# Redesigning a minibinder for a Campylobacter RusA endodeoxyribonuclease

The target is a RusA family endodeoxyribonuclease from Campylobacter, or possibly one domain of it.

Target sequence: MKLVYVLRLENLTYNPVPYKRTTQRQKWVDKGYKKYLAFKELLRWQFKAQNKAEPRLSGRYHVSIVATYKDKTHGDTDNIAKGVNDALFSDDKLVSGDYDFRYGKFGGLEVKIYKVE

Starting binder sequence: NKKKKKKKIKKILKKAIKALRKGVDSGDGYAAYSPIAKLLYWYIAALADDDDDLEDILAQAMKQAEKIIKEMKKKKKEKKQ

Backbone model:
Amino acid sequence: MKLVYVLRLENLTYNPVPYKRTTQRQKWVDKGYKKYLAFKELLRWQFKAQNKAEPRLSGRYHVSIVATYKDKTHGDTDNIAKGVNDALFSDDKLVSGDYDFRYGKFGGLEVKIYKVE
Amino acid sequence: NKKKKKKKIKKILKKAIKALRKGVDSGDGYAAYSPIAKLLYWYIAALADDDDDLEDILAQAMKQAEKIIKEMKKKKKEKKQ
């Protein structure tokens, strides 16, 4: 595996935002879903800024994720990886990964993307 | 102090829009991406804090940023033709 991209979000005043799905009726009023969509767009624009590449990666990748939480109010952590994969990859069925977390003064997210082949 | 916070954030948004315009004028599309990400950082913070006034301010700034990005994409298309 070869490291090809790194995406870092630092100094967030909030926790990393996990993947969220909502019903069609609730999406207009659901602030949690708005927050997820905005975070998804943040990942995509930061990827473009930091890597000068389009965030629609195709092919086989391995993704190592470290989330930094500023407090223990975060929900299930498994959906962080799903949100990252939804934001950055065109076919997330080809993406393997590992996920870890820690606590710190600020929220953050480190995403290391390895090309498998 | 809400009033001071809003004034500080409006200054930050002005700087981000200027940086976006400068990136667009330079012809380097990637130079524009960091200001957009900065707007999104603040927008997510406003949603997390449940601050409706700040959310509205940031939504307006994001609309302005979208207009500038559309101008950039249109300009790029005309140049290629």
């Amino acid at each position: 595996m070869k490291l090809v991209y790194v995406l870092r979000l630092e100094n967030l005043t909030y926790n990393p935002v996990p993947y969220k799905r909502t019903t069609q009726r609730q999406k207009w009023v659901d602030k949690g879903y708005k927050k997820y969509l905005a975070f998804k767009e943040l990942l995509r624009w930061q990827f473009k800024a930091q890597n000068k590449a389009e965030p629609r990666l195709s092919g086989r990748y391995h993704v190592s994720i470290v989330a930094t939480y500023k407090d223990k109010t975060h929900g299930d952590t498994d959906n962080i990886a799903k949100g990252v994969n939804d934001a950055l990859f065109s076919d997330d069925k080809l993406v393997s990964g590992d996920y870890d977390f820690r606590y710190g003064k600020f929220g953050g997210l480190e995403v290391k993307i390895y090309k498998v082949e | 102090n809400k009033k001071k916070k809003k004034k500080k954030i409006k200054k930050i948004l002005k700087k981000a829009i200027k940086a976006l315009r400068k990136g667009v004028d330079s012809g380097d599309g990637y130079a524009a991406y960091s200001p957009i990400a900065k707007l999104l950082y603040w927008y997510i913070a406003a949603l997390a804090d449940d601050d409706d006034d700040l959310e509205d301010i940031l939504a307006q700034a994001m609309k302005q940023a979208e207009k500038i990005i559309k101008e950039m994409k249109k300009k790029k298309k005309e140049k290629k033709q």

Every structure and effect described here is a computed prediction, and none has been checked in the lab.

Round 1. The first swap puts isoleucine in place of Gly29, a residue in the binder's second helix with no steady contact with the target. It is predicted to stabilize the complex and enters the parent sequence, the best design so far, on which each new round builds. Ile29 makes no lasting contact either, so any benefit is probably indirect, perhaps from replacing a flexible glycine in a helix.

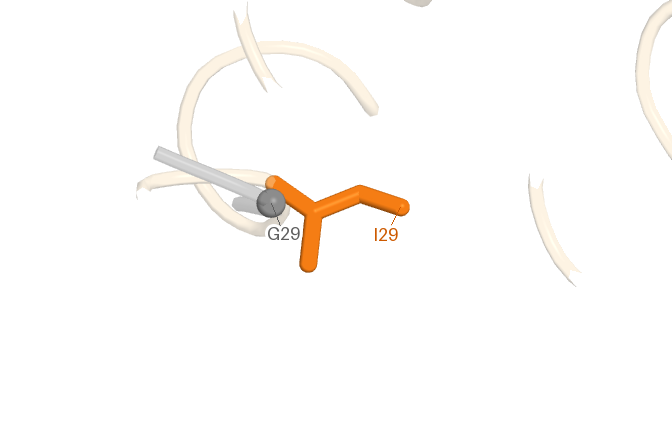
Isoleucine in place of binder Gly29, with the old side chain gray and the new one orange; target residues, blue in close-ups, are too distant to appear here. These views use one predicted model apiece and draw its polar contacts as dashes; the discussion ignores those that don't recur across predictions.

Round 2. Glycine goes in place of Ala61, which sits in the binder's third helix and does not engage the target. Computed binding goes up, and the swap is kept. Gly61 also stays off the target, and since glycine usually weakens helices, the gain has no obvious explanation.

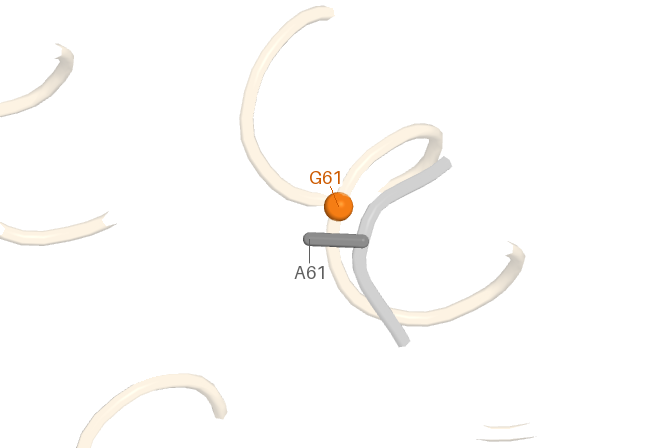
Glycine in place of binder Ala61, with no target residue near enough to draw.

Round 3. The binder takes glutamate in place of Ala45, isoleucine in place of Leu47, glycine in place of Asp50 and aspartate in place of Glu55. Ala45 rests on target Tyr14 and Leu47 on target Lys34 and Lys35, while the loop residue Asp50 grazes target Lys31 and Glu55 forms salt bridges with target Lys31 and Lys34. The variant is predicted to bind far worse and is dropped. Glu45 adds a hydrogen bond to target Thr13, and Ile47 and Gly50 keep their neighbors, but the shorter Asp55 reaches only Lys34. Binder Glu66 also ends up near the like-charged target Glu41. Poorer charge pairing may outweigh some new packing on target Trp45, though no single swap can be blamed.

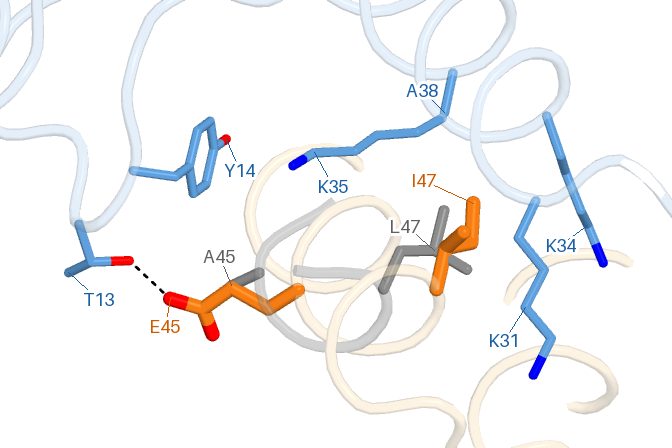
Isoleucine in place of binder Leu47 and glutamate in place of Ala45, near target Thr13, Tyr14, Lys34 and Lys35.

Round 4. Next comes tryptophan in place of Tyr33, a second-helix binder residue lying against target Trp45, Lys48 and Ala49. The swap is computed to be unfavorable, so tyrosine stays. Trp33 touches the same residues, which suggests that the larger ring finds nothing new and fits less comfortably.

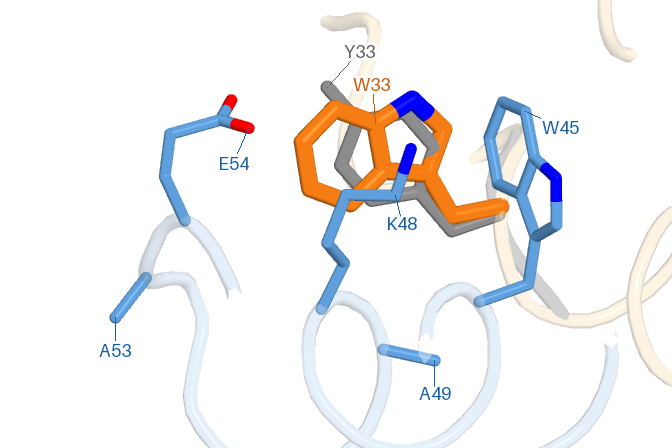
Tryptophan in place of binder Tyr33, beside target Trp45, Lys48 and Ala49.

Round 5. This round pairs alanine in place of Tyr43 with methionine in place of Glu55. In the parent sequence, Tyr43 covers target Ala38, and Glu55 pairs with target Lys31 and Lys34. Computed binding goes down sharply, and both swaps are discarded. The variant cannot be placed on the target with confidence, so its contacts are unknown. Removing an aromatic surface and a complementary charge together is a plausible cause.

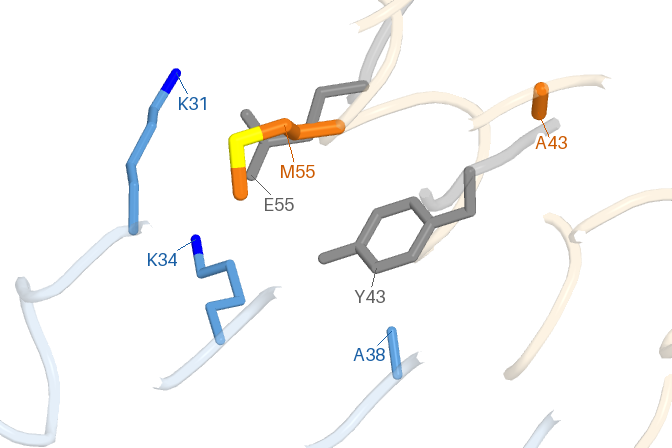
Methionine in place of binder Glu55 and alanine in place of Tyr43, laid onto the parent sequence's pose near target Lys31, Lys34 and Ala38.

Round 6. Phenylalanine goes in place of both Tyr30 and Tyr41 in the binder. Tyr30 leans on target Lys52 and hydrogen bonds to its backbone. Tyr41 touches target Leu12, bonds to the backbone of target Asn11 and makes a backbone hydrogen bond with target Tyr14. The pair is predicted to be harmless but no improvement, and the parent sequence stands. The bonds to Lys52 and Asn11 vanish while the packing and the Tyr14 bond remain, so the hydroxyl groups seem to contribute little.

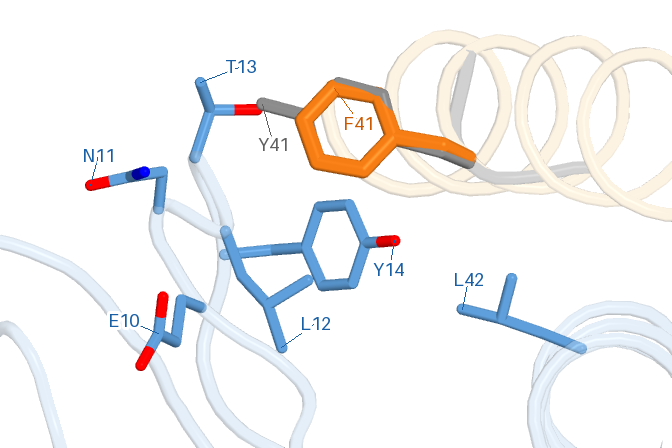
Phenylalanine in place of binder Tyr41, near target Asn11, Leu12 and Tyr14.

Round 7. The binder's second helix receives glutamine in place of Tyr30, phenylalanine in place of Tyr33, serine in place of Ile44 and histidine in place of Leu47. Ile44 nestles among target Tyr14, Lys35, Ala38, Phe39 and Leu42. Tyr30 meets target Lys52, Tyr33 the patch around target Trp45, and Leu47 target Lys34 and Lys35. The set is predicted to destabilize the complex and is left behind. Ser44 hydrogen bonds to Tyr14 but loses Lys35, Ala38 and Phe39. Gln30 loses the Lys52 hydrogen bond, Phe33 leaves target Ala49, and both His47 and binder Glu55 lose Lys34. Thinner hydrophobic packing at position 44 is a likely contributor, although it is not tested alone.

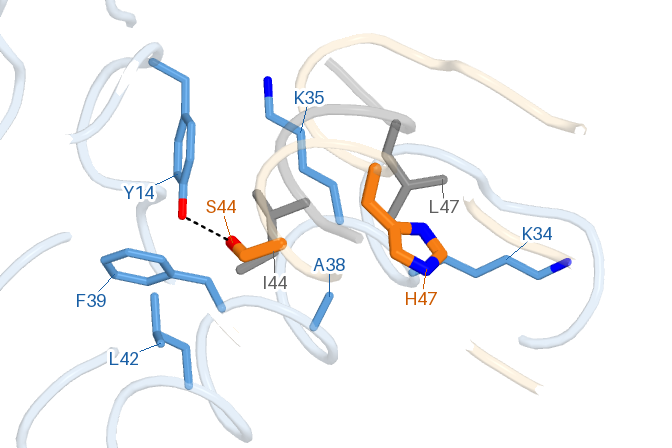
Serine in place of binder Ile44 and histidine in place of Leu47, among target Tyr14, Lys34, Lys35, Ala38, Phe39 and Leu42.

Round 8. Here the binder has valine in place of Leu40 and histidine in place of Tyr41. Leu40 touches target Glu41, Leu42 and Trp45, while Tyr41 faces the target loop holding Asn11, Leu12 and Tyr14. This variant is predicted to bind better and becomes the parent sequence. Val40 keeps Glu41 and Leu42 but gives up Trp45, and His41 settles against Leu12 and Tyr14, hydrogen bonding to the latter. Smaller side chains may let the helix seat more snugly, but the credit belongs to the pair.

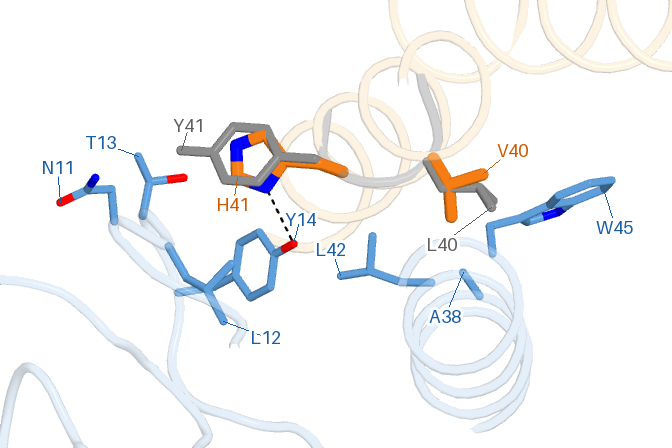
Histidine in place of binder Tyr41 and valine in place of Leu40, near target Leu12, Tyr14, Leu42 and Trp45.

Round 9. The binder swaps are alanine in place of both Gly23 and Ser34, glycine in place of Ala37 and arginine in place of Met62. Gly23 and Met62 have no steady partner on the target, Ser34 brushes target Ala49, and Ala37 sits against target Trp45 and Gln46. Together they are predicted to be helpful, and all are carried forward. Arg62 forms a salt bridge from the third helix to target Glu41, and binder Val40 picks up target Ala38. Ala34 and Gly37 only skim the target, and Ala23 stays clear. The new charge pair is an appealing explanation, though the other swaps may share in the gain.

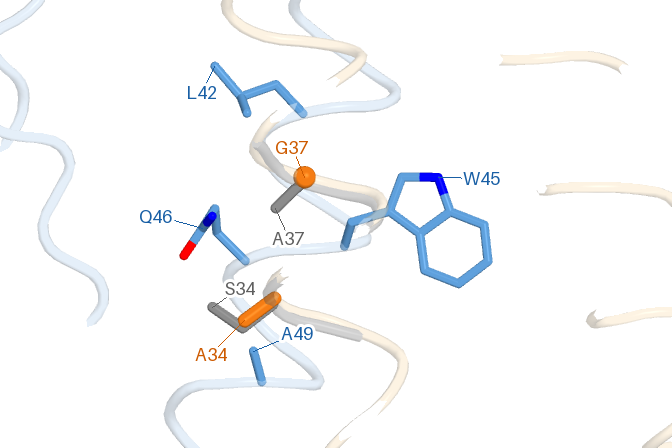
Glycine in place of binder Ala37 and alanine in place of Ser34, facing target Leu42, Trp45, Gln46 and Ala49.

Round 10. Methionine goes in place of binder Leu47, which lies along target Lys34 and Lys35, and lysine in place of binder Glu66, which sits near the similarly charged target Glu41. Computed binding is essentially unchanged, and the variant is not adopted. Met47 keeps the same neighbors, while Lys66 forms a salt bridge with Glu41 and touches target Trp45. Losses elsewhere may cancel the benefit, since binder Glu55 parts from target Lys31 and binder Val40 from target Ala38.

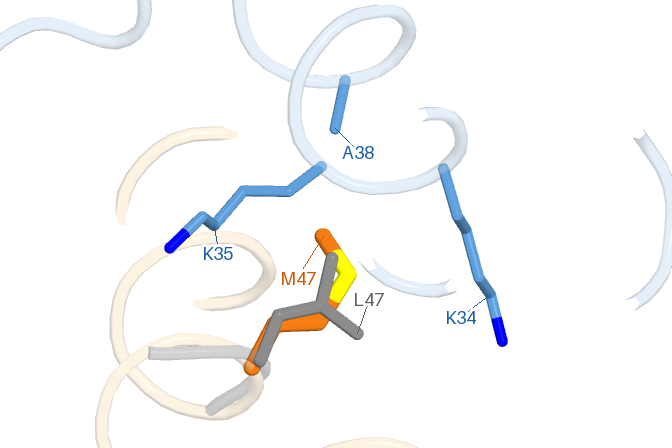
Methionine in place of binder Leu47, beside target Lys34, Lys35 and Ala38.

Round 11. Lysine in place of Glu66 returns, now with asparagine in place of Ala59. Both sit in the binder's third helix, with Glu66 near target Glu41 and Ala59 making no steady contact. The combination is computed to be favorable and joins the parent sequence. Lys66 again pairs with Glu41, and Asn59 stays off the target. Binder Ile69 regains target Trp45, while Val40 slips from target Ala38. Turning repulsion into attraction probably helps, and this time the bridge from binder Glu55 to target Lys31 survives, though Asn59 could also matter.

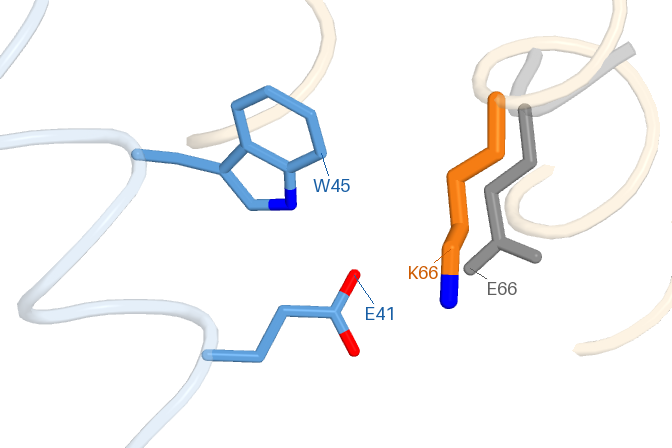
Lysine in place of binder Glu66, near target Glu41 and Trp45.

Round 12. Isoleucine is tried in place of Lys63, a third-helix binder residue without a regular target contact. The swap is predicted to be neutral and is not kept. Ile63 finds no partner either, which probably explains the indifference.

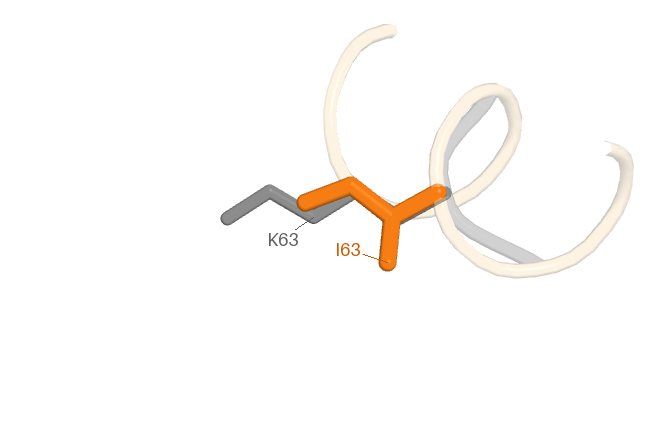
Isoleucine in place of binder Lys63, with no target residue in range.

Round 13. Aspartate goes in place of Tyr33, the binder ring resting on target Trp45, Lys48 and Ala49. The change is predicted to be harmful, and the parent sequence stays as it is. Asp33 retains those neighbors and even adds a salt bridge to Lys48. That bridge apparently cannot repay the loss of a broad aromatic surface, or the cost of holding a charge beside nonpolar groups.

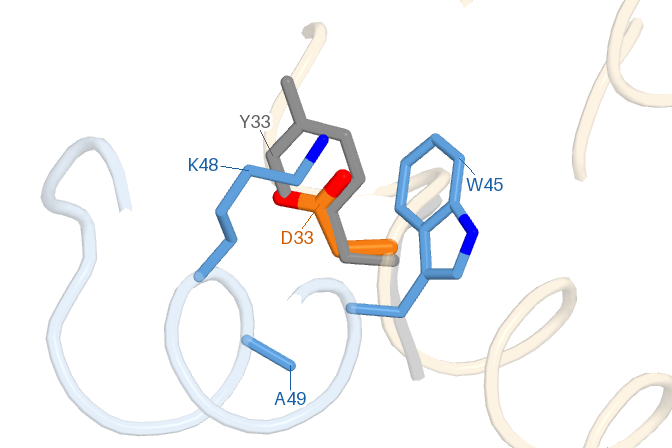
Aspartate in place of binder Tyr33, beside target Trp45, Lys48 and Ala49.

Round 14. The binder gets arginine in place of Val40, which contacts target Glu41 and Leu42. Computed binding goes down, so valine remains. Arg40 forms a salt bridge with Glu41 and reaches target Trp45, and binder Tyr30 gains contacts with target Lys48, Ala53 and Glu54. However, binder Glu55 loses target Lys31, and binder Ile69 loses Trp45. A long, charged side chain in the middle of the interface may push the binder into a poorer position.

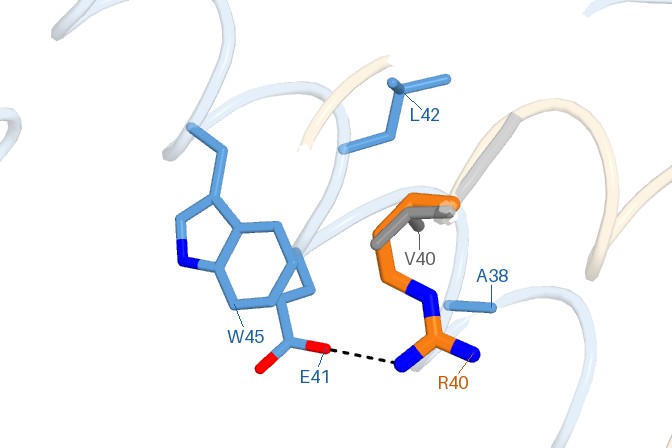
Arginine in place of binder Val40, among target Ala38, Glu41, Leu42 and Trp45.

Round 15. This round puts glutamate in place of Lys66 and arginine in place of Lys73. Binder Lys66 pairs with target Glu41, while binder Lys73 lies near another positive charge, target Lys48. The result is predicted to bind worse and is set aside. Glu66 has no steady contact, and Arg73 remains near Lys48. The lost salt bridge is the likeliest cause, although Arg73 may contribute.

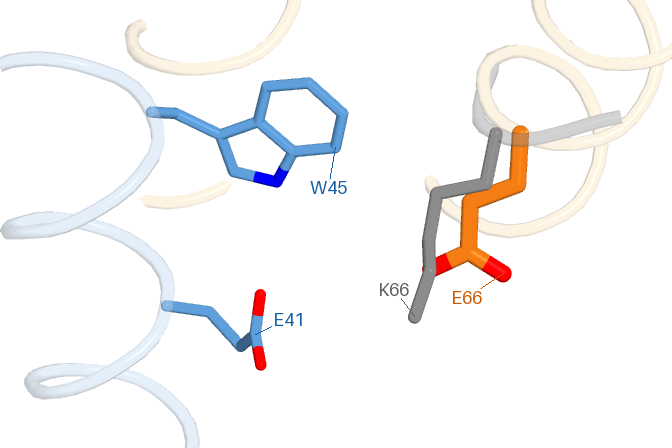
Glutamate in place of binder Lys66, near target Glu41 and Trp45.

Round 16. Leucine goes in place of Lys3, in the binder's first helix and off the interface. Computed binding holds about level, and lysine is retained. Leu3 does not engage the target either, so it probably has little opportunity to matter.

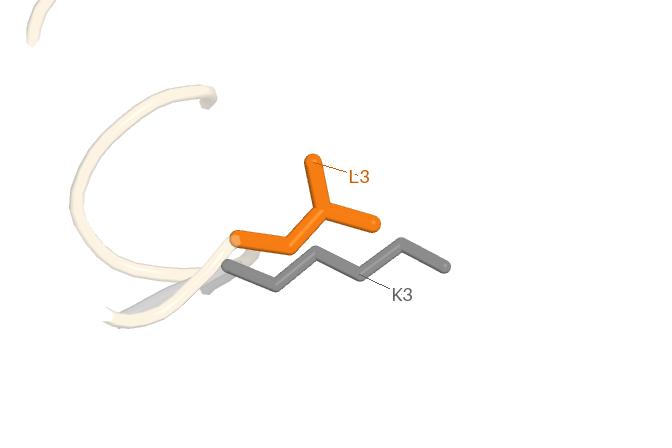
Leucine in place of binder Lys3, with no target residue close enough to show.

Round 17. Arginine goes in place of both Tyr33 and Lys73 in the binder. Tyr33 covers target Trp45, Lys48 and Ala49, and Lys73 sits near that same Lys48. The swaps are predicted to destabilize the complex severely, and neither is kept. Arg33 touches only Ala49, and Arg73 has no lasting contact. Lost packing on Trp45 and Lys48 would fit the other results at position 33, though the two swaps are not separated here.

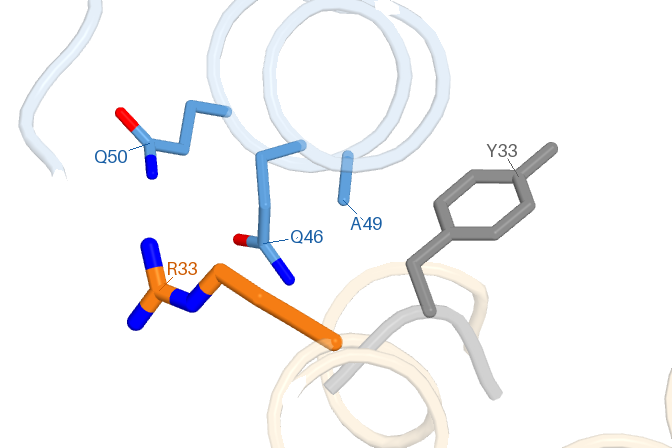
Arginine in place of binder Tyr33, with the old binder laid onto the new pose near target Gln46, Ala49 and Gln50.

Round 18. Alanine goes in place of Lys80, at the end of the binder's third helix and without a steady target contact. The variant is predicted to bind about as well as the parent sequence, which is retained. Ala80 is likewise uninvolved, suggesting that this position adds little to the interface.

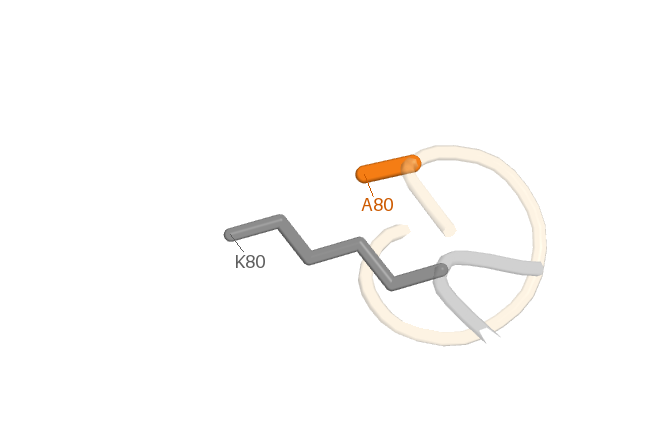
Alanine in place of binder Lys80, with no target residue nearby to draw.

The best design overall is the parent sequence that emerges from round 11. It carries Ala23, Ile29, Ala34, Gly37, Val40, His41, Asn59, Gly61, Arg62 and Lys66, and it is predicted to bind far better than the starting design, with a confidently modelled interface.

Final binder sequence: NKKKKKKKIKKILKKAIKALRKAVDSGDIYAAYAPIGKLVHWYIAALADDDDDLEDILNQGRKQAKKIIKEMKKKKKEKKQ

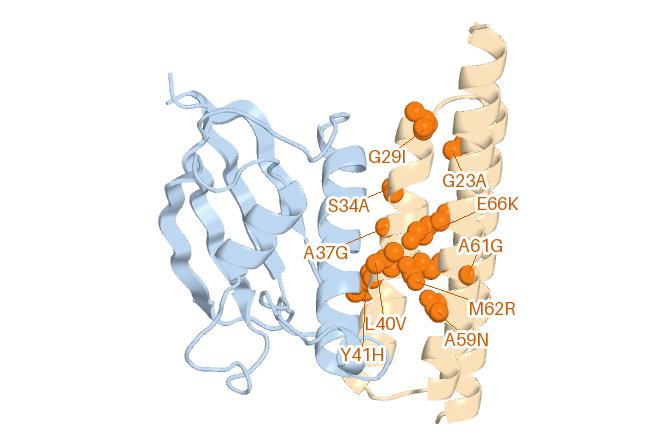
The whole final complex, with the target pale blue, the binder pale orange and the side chains that differ from the start as orange spheres.

For this target, the predictions favor a binder whose second helix presents a largely hydrophobic face. Binder position 33 does best as tyrosine, spread over target Trp45, Lys48 and Ala49, with binder Ile36 and Ile69 also against Trp45. Position 44 appears to need a nonpolar side chain such as isoleucine among target Tyr14, Ala38, Phe39 and Leu42. Binder Tyr43, Ala45 and Leu47 flank it, although all of these positions are changed only in combinations. A compact valine at binder position 40 is favored together with histidine at 41, which hydrogen bonds to target Tyr14.

Around that core, the predictions favor complementary charges: binder Asp50, Asp52 and Glu55 facing the target's Lys31 and Lys34 patch, and binder Arg62 and Lys66 facing target Glu41. They argue against a larger ring or a charge at binder position 33 and against arginine at 40. Less directly, they also disfavor a small polar residue at 44, a trimmed side chain at 43, a weakened acidic patch and an acid at 66. New salt bridges appear most useful at the rim of this interface, where they leave the central packing intact.